The target is a putative pre-16S rRNA nuclease from Actinomycetes.

Target sequence: MNKGRKLGLDFGSTRIGVAICDPDGILATPFSTLPSGPGLLDEISSICKSEEIVAIVVGLPRSLSGEISHAANLVNDFKAQLTAHLPDLPILTFDERFTTTLANQALRASGRSAKEGRAVIDQIAAVNILQSYLDANG

Starting minibinder: QRRRNSRRARRRFRRFLEDRIRRFKRLFAEVEEEFREAKSEEEREIIREALEILMAFMRMTMERVYRKLQ

All structures and binding effects here are computed estimates that await confirmation by experiment.

## Variant 1: positions 61 and 68

Computed for p.Thr61Gln with p.Lys68Leu: tighter binding. The starting design has no reliable placement on the target. Now, from the binder's second helix, Gln61 hydrogen-bonds to the backbone of target Ala28 and Leu68 rests against target Ile26. A longer polar reach and a new hydrophobic contact could each help, so neither gets sole credit. This variant becomes the parent.

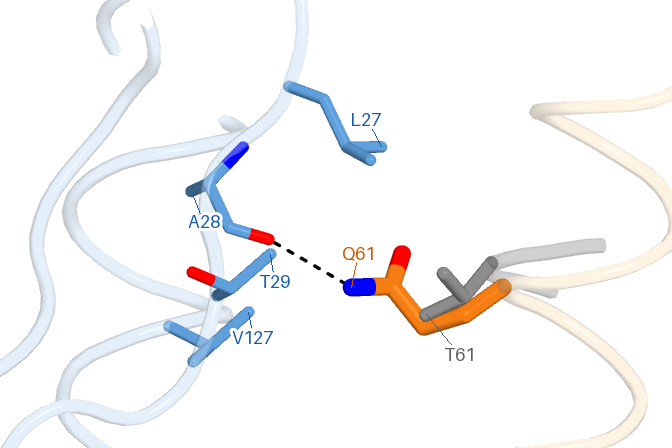
p.Thr61Gln near target Leu27, Ala28, Thr29 and Val127, with the old side chain gray, the new one orange and target residues blue. Only one of the repeated predictions is pictured each time, with dashes for its possible hydrogen bonds; the text goes by what most predictions agree on, which may be fewer bonds.

## Variant 2: positions 64 and 68

My guess is that p.Arg64Tyr with p.Leu68Phe weakens binding. In the parent, Arg64 lies against target Leu27 and Gln131 and forms a salt bridge with Asp135. Tyrosine cannot supply that charge, and phenylalanine may be too bulky beside target Ile26. The model no longer places the binder reliably, and the parent stays.

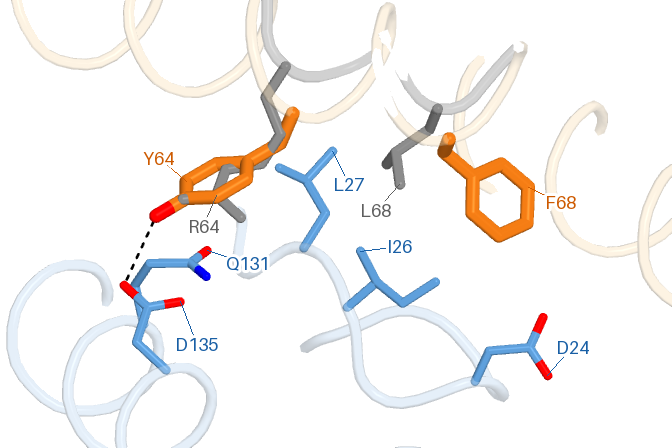
p.Arg64Tyr and p.Leu68Phe near target Ile26, Leu27, Gln131 and Asp135.

## Variant 3: position 54

For p.Leu54Glu, the prediction is that binding worsens greatly. Leu54, in the second helix, covers target Val120, and with glutamate no dependable pose emerges. A carboxylate here probably gives up water without finding a polar partner. We keep leucine.

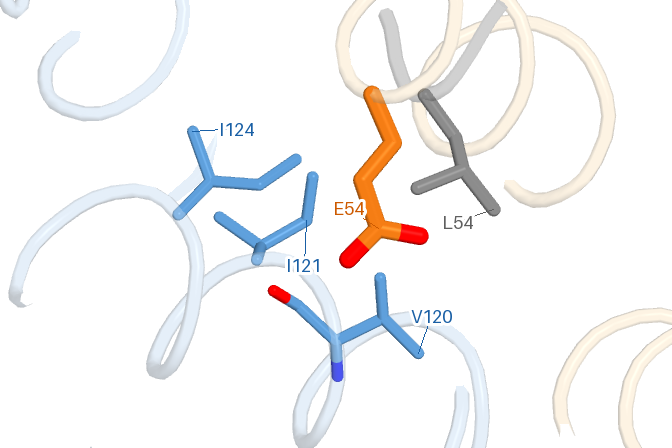
p.Leu54Glu, laid onto the parent's pose, near target Val120, Ile121 and Ile124.

## Variant 4: positions 12 and 54

Computed for p.Arg12Glu with p.Leu54Phe: essentially unaltered binding. Position 12, in the first helix, loses its salt bridge to target Asp24, while Phe54 meets target Val120 as leucine did. Position 54 seems to tolerate another hydrophobic shape, although opposing effects could be cancelling. Neither change is kept.

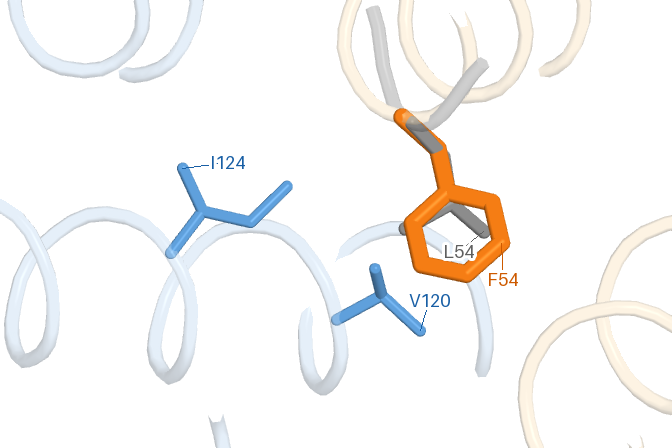
p.Leu54Phe beside target Val120 and Ile124.

## Variant 5: position 34

I expect p.Glu34Arg to weaken binding. Glu34, in the first helix, accepts hydrogen bonds from the backbone of target Lys115, Glu116 and Gly117. Arginine is a donor and cannot take over this role, which may explain why the pose becomes uncertain. Glutamate stays.

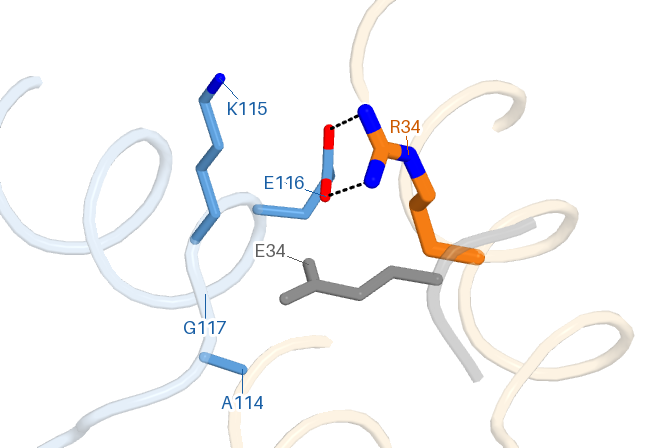
p.Glu34Arg near target Ala114, Lys115, Glu116 and Gly117.

## Variant 6: position 20

With p.Arg20Met, predicted binding improves. Arg20, in the first helix, touches target Thr29 and hydrogen-bonds to the backbone of Pro30; methionine keeps only the Thr29 contact. The pose shifts, bringing binder Arg23 and Phe24 onto target Pro30. An uncharged side chain may let the helix settle better, outweighing the lost hydrogen bond. This is the new parent.

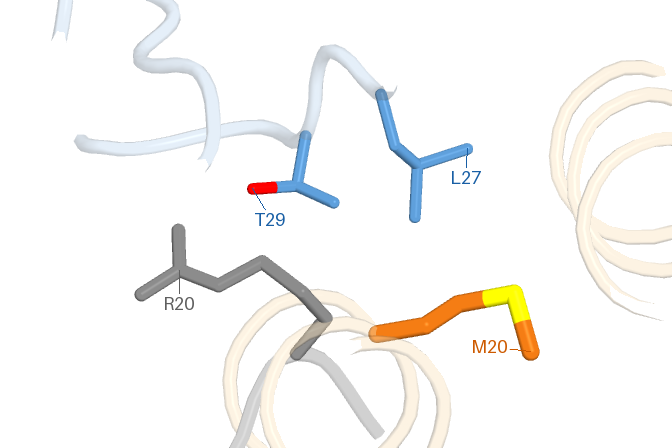
p.Arg20Met near target Leu27 and Thr29, with the old binder laid onto the new pose.

## Variant 7: positions 15 and 53

Computed for p.Arg15Lys with p.Ile53Leu: weaker binding. Neither residue at position 15 engages the target consistently. Ile53, in the second helix, reaches target Ala106, Ser110, Ile121 and Ile124, but leucine retains only Ala106. Isoleucine's earlier branch point probably fits better, though the changes are not tested apart. The parent stands.

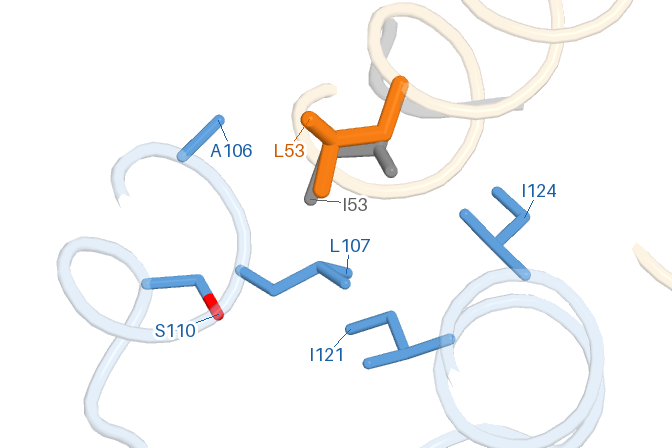
p.Ile53Leu among target Ala106, Leu107, Ser110, Ile121 and Ile124.

## Variant 8: positions 16 and 61

My guess is that p.Phe16Val with p.Gln61Val weakens binding sharply. Phe16, in the first helix, spans target Asp22, Ile26 and Leu27, and valine falls short of Ile26. Val61 merely grazes target Leu27 and cannot make glutamine's hydrogen bonds to the Ala28 backbone and Gln131. Lost reach and lost polar bonding may both contribute. Both changes are dropped.

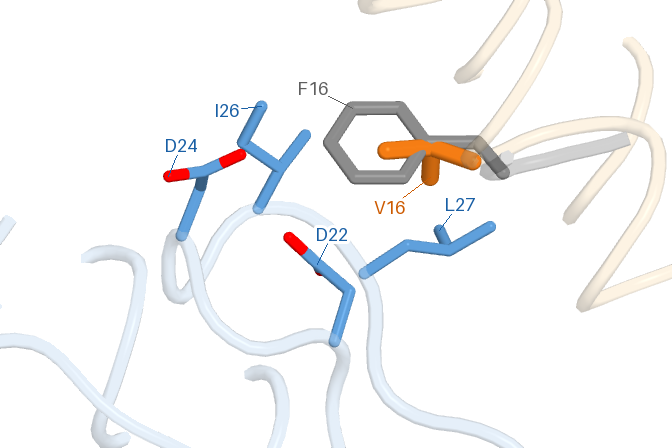
p.Phe16Val near target Asp22, Asp24, Ile26 and Leu27.

## Variant 9: positions 56 and 57

For p.Ala56Ile with p.Phe57Leu, modelled binding improves. Ala56 has no lasting contact, whereas isoleucine reaches target Leu102 and Ala103. Leu57 keeps phenylalanine's contacts with target Ala103 and Ile124, trading Leu107 and Asn128 for Val127. Redistributing bulk along the second helix plausibly improves the fit, and binder Glu49 also gains a salt bridge to target Lys115. The pair is carried forward.

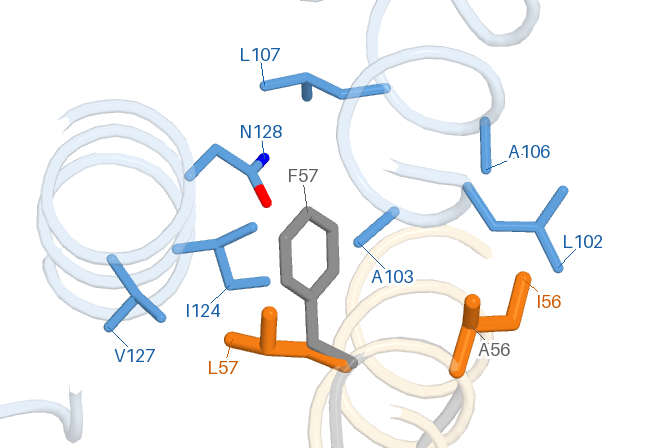
p.Ala56Ile and p.Phe57Leu near target Leu102, Ala103, Ile124 and Val127.

## Variant 10: position 34

Computed for p.Glu34Lys: weaker binding. In the current parent, Glu34 forms a salt bridge with target Arg118. Lysine finds no stable partner, and binder Glu49 loses its bridge to target Lys115. Like arginine before it, lysine appears to bring an unsuitable charge. The parent is retained.

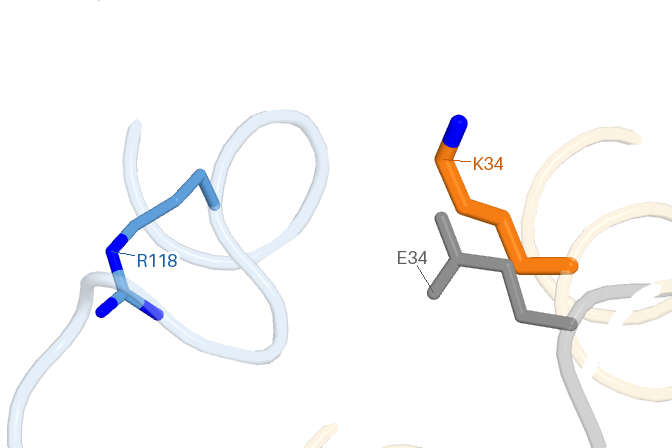
p.Glu34Lys near target Arg118.

## Variant 11: position 23

I expect p.Arg23Gln to weaken binding. Arg23, in the first helix, lies against target Phe31, while the shorter glutamine meets Thr29 and Pro30 instead. Arginine's length and flat, charged tip may suit the aromatic ring better, although the bridge from binder Glu49 to target Lys115 also disappears. Arginine stays.

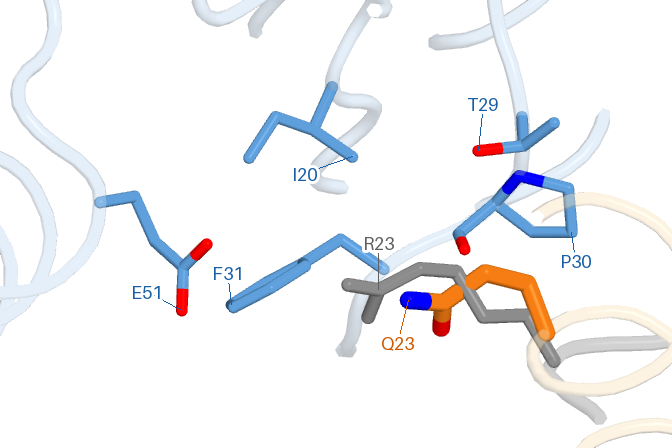
p.Arg23Gln near target Thr29, Pro30 and Phe31.

## Variant 12: position 31

The predicted consequence of p.Val31Leu is that binding improves. Both residues contact target Val120 from the first helix. Elsewhere, binder Met20 gains target Leu27, while binder Arg12 loses its bridge to target Asp24. These contacts do not clearly explain the gain; leucine may pack more closely or stabilize the helix. This variant becomes the parent.

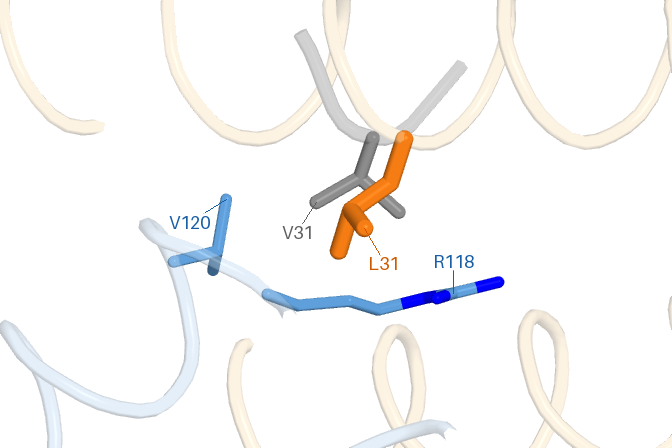
p.Val31Leu near target Arg118 and Val120.

## Variant 13: positions 19 and 34

Computed for p.Asp19Arg with p.Glu34Lys: weaker binding. Asp19, in the first helix, has no regular partner; arginine pairs with target Glu51 but also approaches the positive Arg5. Lys34 touches target Glu116 and forfeits the bridge to Arg118. Either change could be costly, and neither is kept.

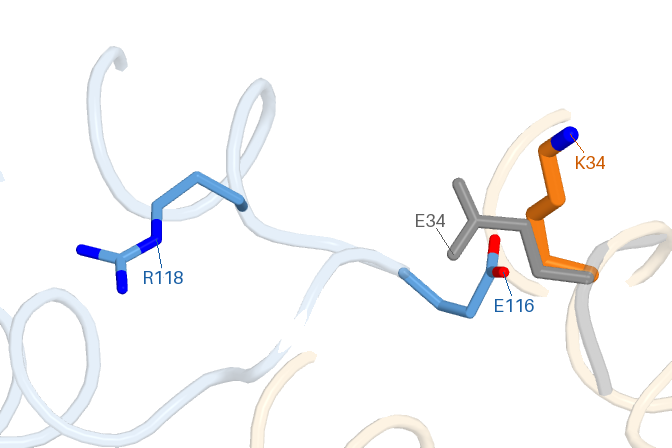
p.Glu34Lys near target Glu116 and Arg118.

## Variant 14: position 60

My guess is that p.Met60Glu leaves binding about the same. Met60, in the second helix, covers target Thr101, Leu102 and Ala103. Glutamate still touches the first two and hydrogen-bonds to the backbone of Leu102 and Ala103. Unlike at position 54, the carboxylate finds polar partners, which may offset the cost of leaving water. Methionine stays.

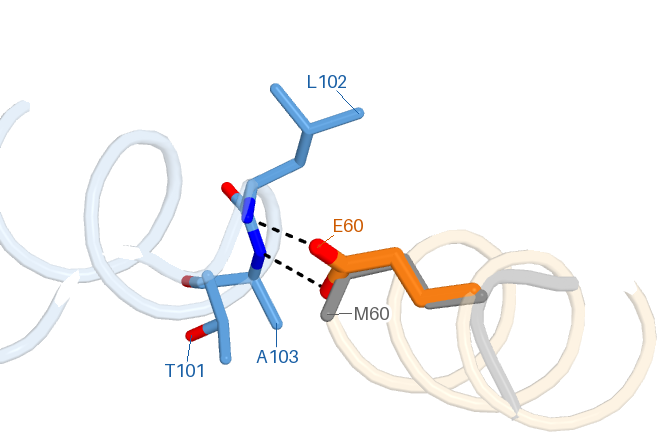
p.Met60Glu beside target Thr101, Leu102 and Ala103.

## Variant 15: position 19

With p.Asp19Arg alone, predicted binding worsens. Arginine again bridges to target Glu51 while sitting near Arg5, where aspartate had no lasting contact. Repulsion may outweigh the attraction, so judge a new salt bridge together with its neighbors. The parent is unchanged.

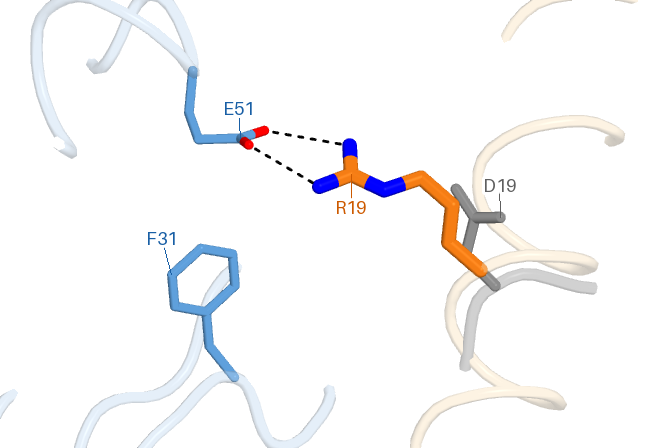
p.Asp19Arg near target Phe31 and Glu51.

## Variant 16: position 34

Computed for p.Glu34Lys alone on the current parent: much weaker binding. The bridge to target Arg118 gives way to simple contact with Glu116. Binder Ile53 also loses target Ala106, and binder Ile56 and Leu57 lose target Ala103, suggesting that Glu34 helps seat the second helix too. The contacts do not explain why the drop is smaller when p.Asp19Arg is present. Glutamate stays.

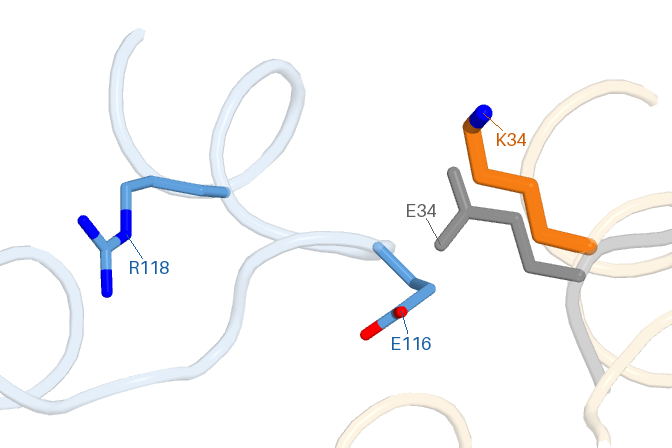
p.Glu34Lys beside target Glu116 and Arg118.

## What the target asks of a binder

The best design is variant 12, carrying p.Arg20Met, p.Val31Leu, p.Ala56Ile, p.Phe57Leu, p.Thr61Gln and p.Lys68Leu. It has a confidently modelled interface and is predicted to bind far better than the start.

Final sequence: QRRRNSRRARRRFRRFLEDMIRRFKRLFAELEEEFREAKSEEEREIIREALEILMILMRMQMERVYRLLQ

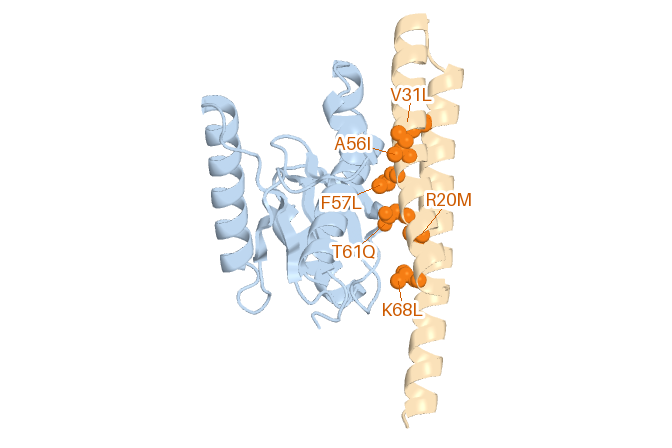
The final complex, with the target pale blue, the binder pale orange and side chains that differ from the start as orange spheres.

The predictions favor a hydrophobic core. Binder Leu31, Ile53, Leu54, Ile56 and Leu57 cover the target helices around Leu102, Ala103, Val120 and Ile124. Binder Phe16, Met20, Phe24 and Leu68 cover the stretch from target Cys21 to Pro30, with binder Arg23 against target Phe31.

They also favor well-placed polar groups: binder Glu34 opposite target Arg118, binder Gln61 bonded to target Ala28 and Gln131, and binder Arg64 opposite target Asp135. Position 60 accepts methionine or glutamate.

The models argue against positive charge at binder position 34, glutamate at 54, arginine at 19 or 20, and glutamine at 23. On the evidence of paired changes only, they also disfavor leucine at 53, valine at 16 and 61, and aromatic rings at 64 and 68.